Minibinder mutants against a Pyrobaculum RNA-binding domain-containing protein

The target was an RNA-binding domain-containing protein from Pyrobaculum, possibly a single domain of it. Its site combined helices and loops, with a largely hydrophobic middle bordered by charged and polar side chains.

Target sequence: MRVEAVVEVRLTEDKNKVLKALENVFTPTSIEERRGDTGVVLVATCDGSECLEKMRGAIWRQGIQDAARGVISRGIVGEDTVVFSINKQAAYVGVVSFVTEPGESPLGPITFTVRTRDVRQFLDWLAPRTYRGKVYYQAPPPD

Starting binder, 92 residues: SNLRVLKDLVRDIVRDYKNPRVEFFTSGDKENAAAVIDFPDEGLQALISIAGDEVNLIAFRQGRPPRSRELKFSIAEVRRHTRKFLRLLERL

Modelled complex:
Amino acid sequence: MRVEAVVEVRLTEDKNKVLKALENVFTPTSIEERRGDTGVVLVATCDGSECLEKMRGAIWRQGIQDAARGVISRGIVGEDTVVFSINKQAAYVGVVSFVTEPGESPLGPITFTVRTRDVRQFLDWLAPRTYRGKVYYQAPPPD
Amino acid sequence: SNLRVLKDLVRDIVRDYKNPRVEFFTSGDKENAAAVIDFPDEGLQALISIAGDEVNLIAFRQGRPPRSRELKFSIAEVRRHTRKFLRLLERL
């Protein structure tokens, strides 16, 4: 499993606060800075499911597994790739809030691209279905 | 400006809370803005985002079970949805 997170640091933003937002939900092993039209773009990467343990923890702590599964499932591309976005300012306080429409995030979103052999196992691990607010099956970490 | 609308919303939301901690984020033209609010005495956090004509209100309380609520609406509806959000904060 390979995860890429892309986030803009706008000219009006503090890069350290954008990094905090990212690191509250993701554990990168590499961060590359690229020049963008309106500021710096951070491209963060990590291999393995450990990259998203913080995000999984936030989703479960917030009780939003069913909503997360719905949004993330719509980001499936082909057989091995999932793309989804979250609100950067929510991430800054450790809260996951999904961005579903272009332009919805005021200063740009954090966009994740996940490559995995088993997208269904990834979904079941990150955002299992609930019944009456409870999780009844916990999938093993995807590869 | 949407920053002005945001500041007015924040003032209304924090009015009855003892120790709110507020941080603002804005674009250069102040038409895209967000506020993050910590209510440390209540264990609550709130986010208010304005992008174009869309407003997003998010509340989160730490605990067992954890609770969160999110409202999305147009900026023209801000007064009606602010009262709804205040009621949600009281019950969260």

The binder laid a five-stranded sheet across the target, covering Gln89, Ala90, Tyr92, Val93 and Val95 and reaching out to Thr12, Lys17, Arg61, Gln62, Glu104 and Pro106. All structures, and all gains, losses and ties, were computed rather than measured. Every mutation was made in the binder, and each mutant was built on and compared with the incumbent, the best design up to that point.

1. Pro65Gly and Pro66Gly altered a loop where Pro66 lay against target Arg61 and Gln62 and Pro65 had no steady contact. Predicted affinity rose, and this mutant became the incumbent. Gly66 only grazed those residues, but binder Lys72 gained a hydrogen bond to the target's Phe98 backbone, and binder Glu70 no longer sat near the like charge of target Glu104. A more flexible loop may have let the neighboring strand settle.

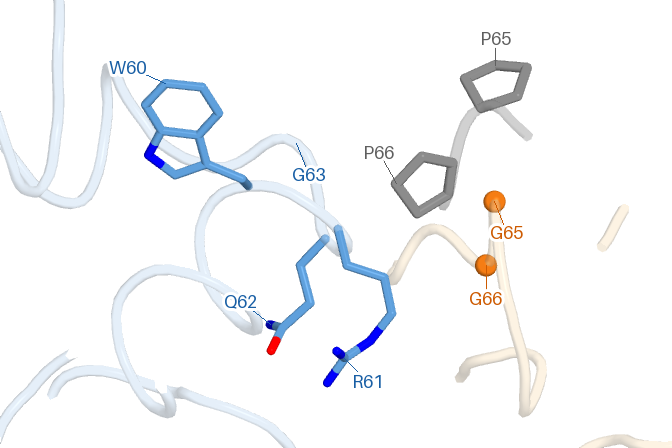
Pro65Gly and Pro66Gly by target Arg61 and Gln62, with old side chains gray, new ones orange and target residues blue. Here and below, any dashes link polar atoms that lie close in one sampled model; the discussion ignores those that don't recur across predictions.

2. Leu47Ala and Ile58Val shortened two strand residues. Leu47 had packed against target Gln89 and Ala90, while Ile58 had brushed Ala90, Val95 and Ser97. Binding was expected to increase greatly, and both mutations were carried forward. Ala47 kept target Ala90, and Val58 packed against target Val95 and Ser97. Binder Val36 gained target Gln89 and Tyr92, and binder Ser49 hydrogen-bonded to target Asn87, though the Phe98 bond was lost. Less bulk probably let the sheet seat more snugly; neither mutation was tested alone.

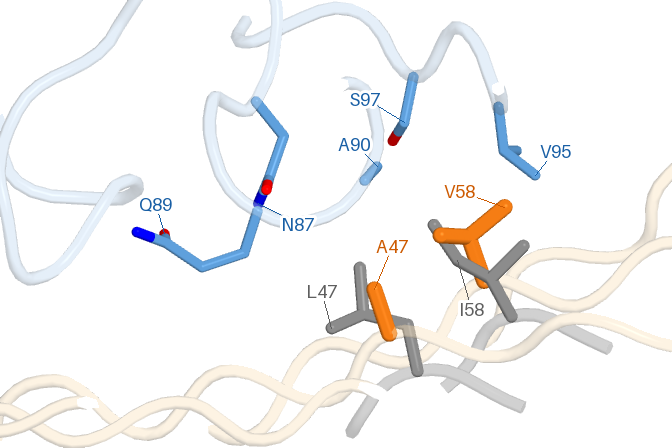
Leu47Ala and Ile58Val by target Gln89, Ala90, Val95 and Ser97.

3. Asn56Phe replaced a strand residue resting against target Glu104. Predicted binding was far worse, and the mutant was dropped. No reliable binding mode emerged. A large nonpolar ring probably fitted poorly beside the carboxylate, where a small amide had been at home.

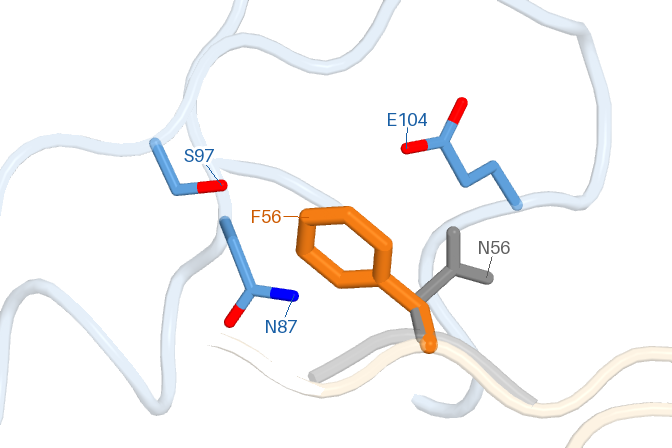
Asn56Phe by target Asn87, Ser97 and Glu104.

4. Thr26Val and Asn32Trp changed a first-strand residue whose backbone hydrogen-bonded to target Thr12 and a loop residue lying on target Pro106. In the model they impaired binding, so the incumbent stayed. The binder docked differently, with Trp32 against target Arg61, Gln62 and Val95, and Val26 just reaching Arg61. The indole may have been too large for the original spot, although its effect was not isolated.

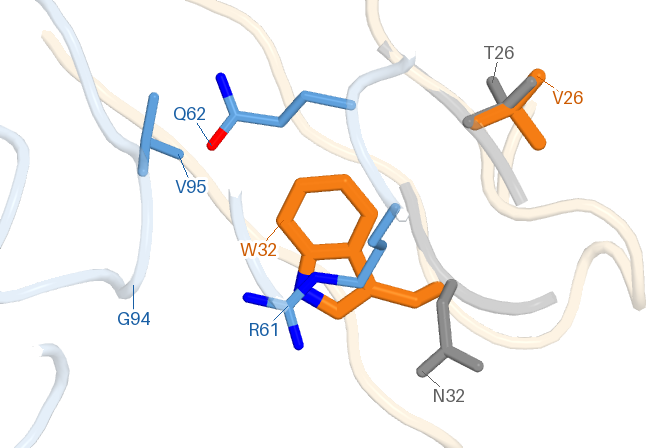
Thr26Val and Asn32Trp by target Arg61, Gln62 and Val95.

5. Val36Ile and Glu54Ile were both strand mutations. Val36 had packed against target Gln89, Tyr92 and Val93, and Glu54 had no lasting contact. The pair gave a large loss of predicted affinity and was discarded. Ile36 lost target Gln89, and Ile54 met target Glu101 and Glu104. Binder Glu23 and Phe25 lost their holds on target Tyr92 and Gln89, respectively. Either crowding at the helix or a hydrophobe among acids could have been responsible.

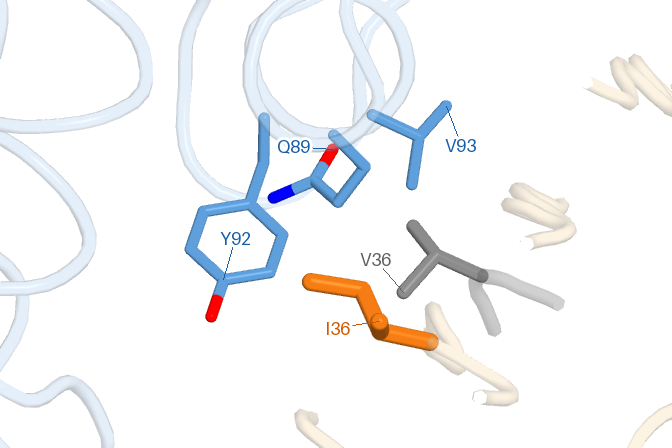
Val36Ile by target Gln89, Tyr92 and Val93.

6. Ala33Leu and Gln45Ser changed strand residues that skimmed target Pro106 and packed against target Val93, respectively. Binding was expected to stay about level, and the incumbent was retained. Both new residues made the same contacts, suggesting that the long glutamine was dispensable.

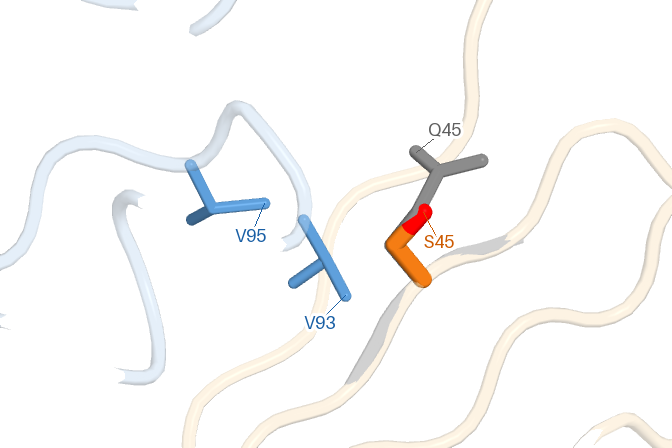
Gln45Ser by target Val93 and Val95.

7. Ala33Ser and Ser68Glu altered the light contact with target Pro106 and a loop serine that held target Gln62 through packing and two hydrogen bonds, one between backbones. Modeled binding was much worse, with no dependable docking, and neither mutation was kept. A long, charged glutamate may have disrupted the close fit at target Gln62, but Ser33 could also have contributed.

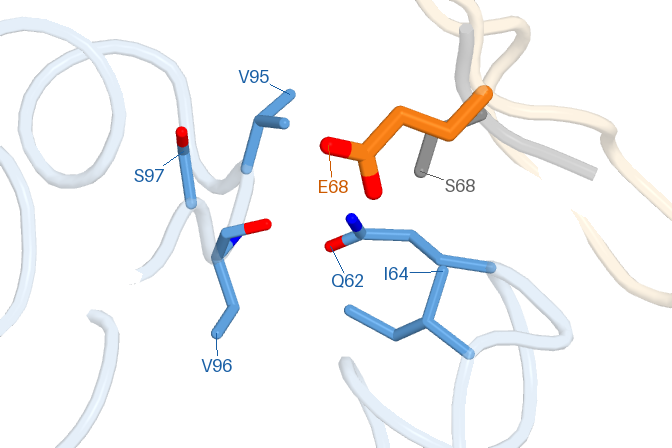
Ser68Glu by target Gln62, Ile64 and Ser97.

8. Phe60Asn and Arg67Ser replaced a strand aromatic lying on target Arg61 and Gln62 and a loop residue lying on target Gly63. They appeared in the model to impair binding severely and were set aside. The binder shifted, with Asn60 hydrogen-bonding to the target's Val93 backbone and packing against Val95, while Ser67 made no steady contact. Binder Glu23 and Phe25 again lost target Tyr92 and Gln89. The new bond apparently could not replace the lost packing.

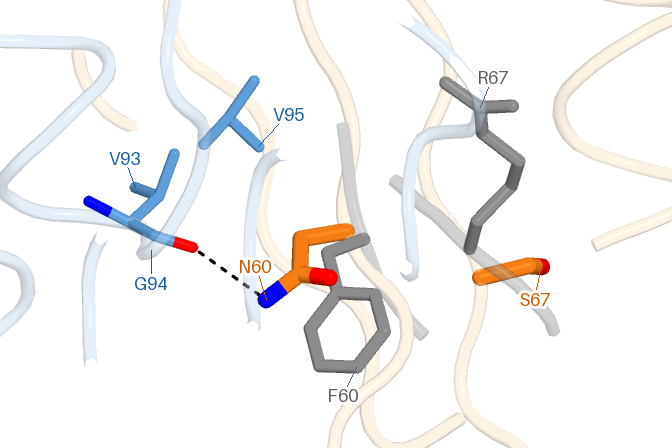
Phe60Asn and Arg67Ser by target Val93, Gly94 and Val95.

9. Glu70Gln and Lys72Arg lay on the fifth strand, where Glu70 hydrogen-bonded to target Ser97 and Lys72 lightly touched target Glu101 and Glu104. Predicted affinity fell, leaving the incumbent in place. Arg72 formed a salt bridge with target Glu104, but Gln70 lost the Ser97 bond, and binder Ser49 lost its bond to target Asn87. The neutral amide was plausibly a weaker acceptor than the carboxylate.

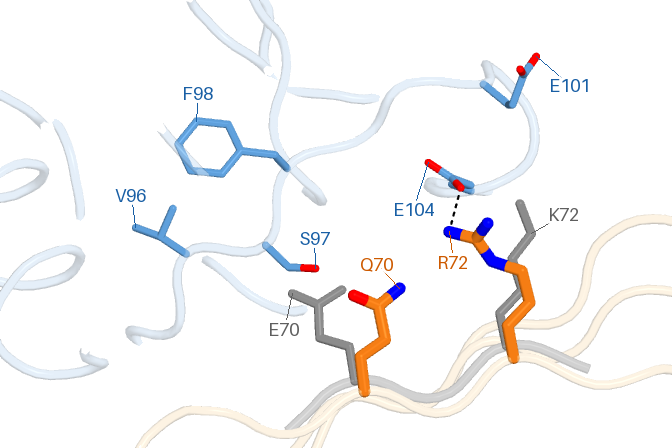
Glu70Gln and Lys72Arg by target Ser97, Glu101 and Glu104.

10. Gly28Glu added a side chain to a loop position in faint contact with target Thr12. Binding was expected to increase, and the mutant became the incumbent. Glu28 packed against target Thr12 without a salt bridge, so the benefit probably came from extra contact at the rim, where its charge could stay solvated.

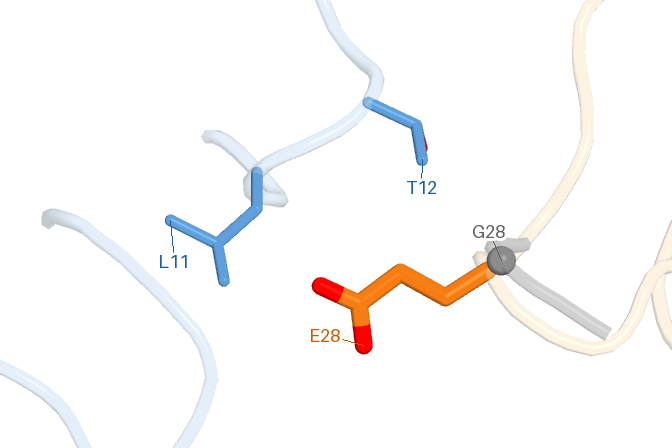
Gly28Glu by target Leu11 and Thr12.

11. Gln62Thr changed the binder's own Gln62, a loop residue with no steady target contact. Predicted binding was worse, and the mutation was not adopted. Thr62 also stayed clear of the target, and binder Asn32 gained a hydrogen bond to the target's Pro106 backbone. These contacts did not explain the loss.

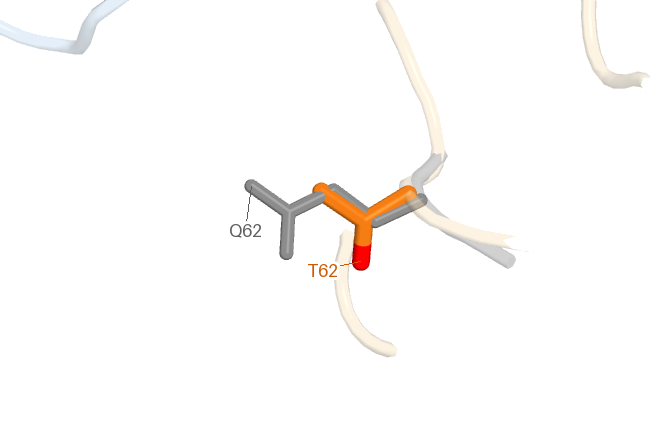
Gln62Thr in the binder, with no target residue close enough to draw.

12. Gly63Thr changed the next residue of that binder loop, also without steady contact. The modeled effect was a severe impairment, so the glycine stayed. Thr63 made no lasting contact, and binder Phe60 gained target Val95, which did not account for the result. The loop may have needed backbone angles that glycine adopts easily and threonine does not.

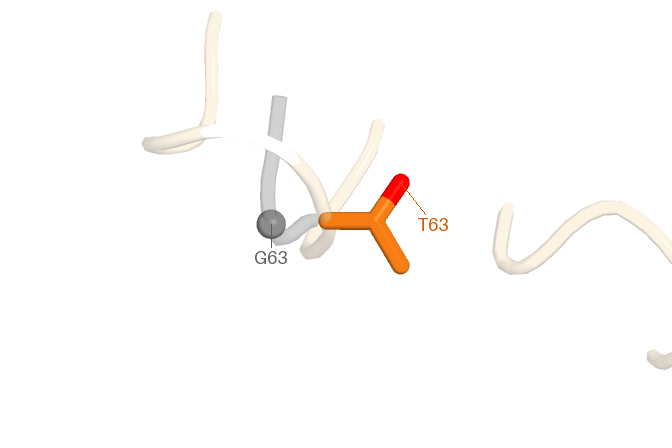
Gly63Thr in the binder, with no target residue close enough to draw.

13. Ser27Thr altered a loop residue grazing target Arg10, Thr12 and Leu107, and was paired with Asn56Phe beside target Glu104. Predicted affinity dropped sharply, no reliable complex formed, and the pair was discarded. Asn56Phe had done the same alone, so little could be learned about Thr27.

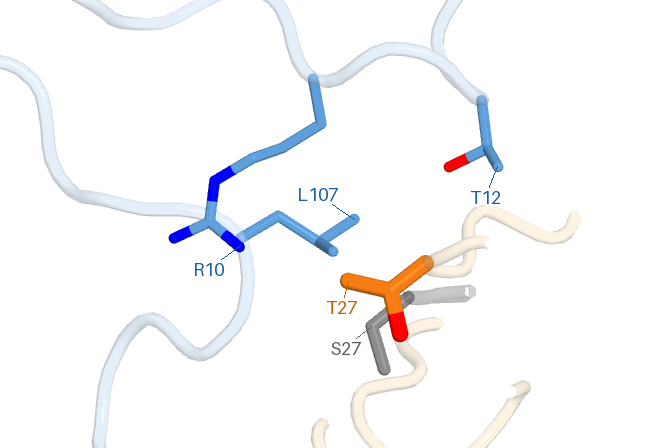
Ser27Thr by target Arg10, Thr12 and Leu107.

14. Lys72Arg was tested alone, on an incumbent whose Lys72 formed a salt bridge with target Glu104. Binding was expected to stay about level, and lysine was retained. Arg72 kept the bridge and added a hydrogen bond to target Thr100. Either cation seemed to serve, pointing to Glu70Gln as the likelier cause of mutant 9's loss.

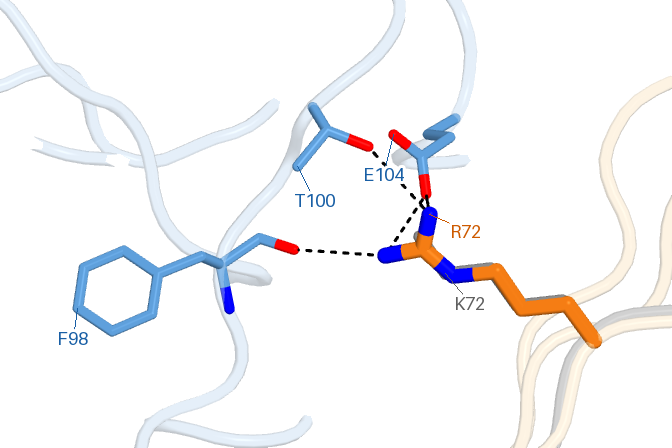
Lys72Arg by target Thr100 and Glu104.

15. Ala33Gln and Ile50Leu changed two strand residues that each just reached target Pro106. Predicted binding was far worse, with no trustworthy docking, and both were dropped. Such faint contacts explained little. Since Leu33 had been tolerated, size at that position was an unlikely cause; polarity there, or altered binder packing around Leu50, may have mattered.

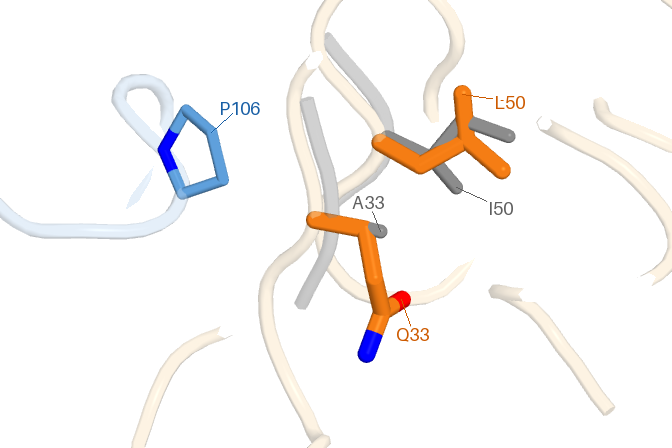
Ala33Gln and Ile50Leu by target Pro106.

16. Phe60Ile replaced the ring lying on target Arg61 and Gln62 with a branched aliphatic group. It appeared in the model to weaken binding greatly and was not kept. Ile60 packed against target Val93 and Val95 instead, while binder Glu23 and Phe25 lost target Tyr92 and Gln89. The resemblance to mutant 8 suggested that the ring's reach and flat face held the sheet in position.

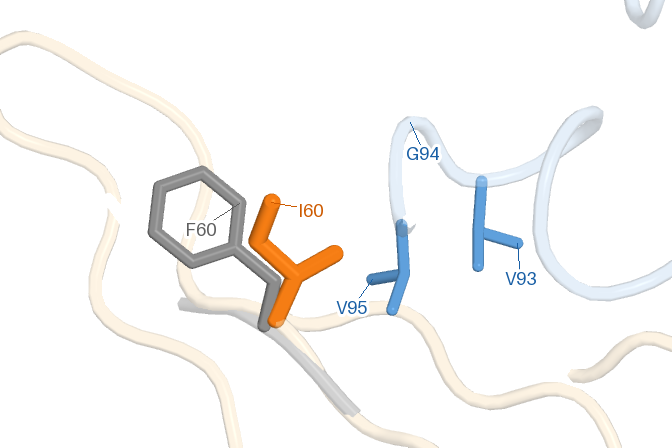
Phe60Ile by target Val93, Gly94 and Val95.

17. Ser27Leu and Glu70Ile replaced the serine near target Arg10, Thr12 and Leu107 and the glutamate bonded to target Ser97. The result was a large loss of predicted affinity, and the incumbent stood. No reliable binding mode was found. Isoleucine could not make the Ser97 bond, consistent with mutant 9, though crowding by Leu27 was also possible.

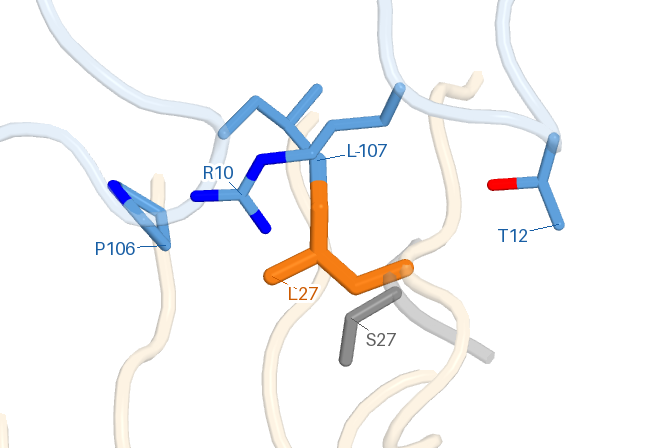
Ser27Leu by target Arg10, Thr12 and Leu107.

The best design was mutant 10, carrying Gly28Glu, Leu47Ala, Ile58Val, Pro65Gly and Pro66Gly. It had a confidently modeled interface and was predicted to bind far better than the starting binder.

Final sequence: SNLRVLKDLVRDIVRDYKNPRVEFFTSEDKENAAAVIDFPDEGLQAAISIAGDEVNLVAFRQGRGGRSRELKFSIAEVRRHTRKFLRLLERL

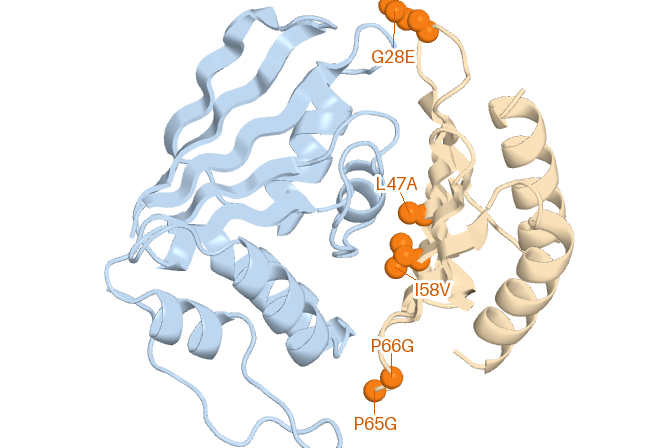
The final complex, with the target pale blue, the binder pale orange and side chains that differ from the start as orange spheres.

The predictions favored compact hydrophobes in the middle of the sheet, with binder Val36, Ala47 and Val58 covering target Tyr92, Val93, Ala90 and Val95. Aromatics flanked them: binder Phe25 on target Gln89 and Tyr92, and binder Phe60 on target Arg61 and Gln62.

Around this patch, the favored design used polar partners. Binder Glu23 bonded to target Lys17 and Tyr92, Ser49 to target Asn87, Ser68 to target Gln62, and Glu70 to target Ser97. Binder Thr26 and Glu28 held target Thr12, and either lysine or arginine at binder position 72 paired with target Glu104.

The clearest things to avoid, according to the predictions, were a bulky ring at binder position 56, loss of the ring at 60, and threonine at 62 or 63, even though that stretch of loop made no steady contact. Paired mutations also argued, less firmly, against extra bulk at binder positions 32, 36 and 68 and against removing the carboxylate at 70.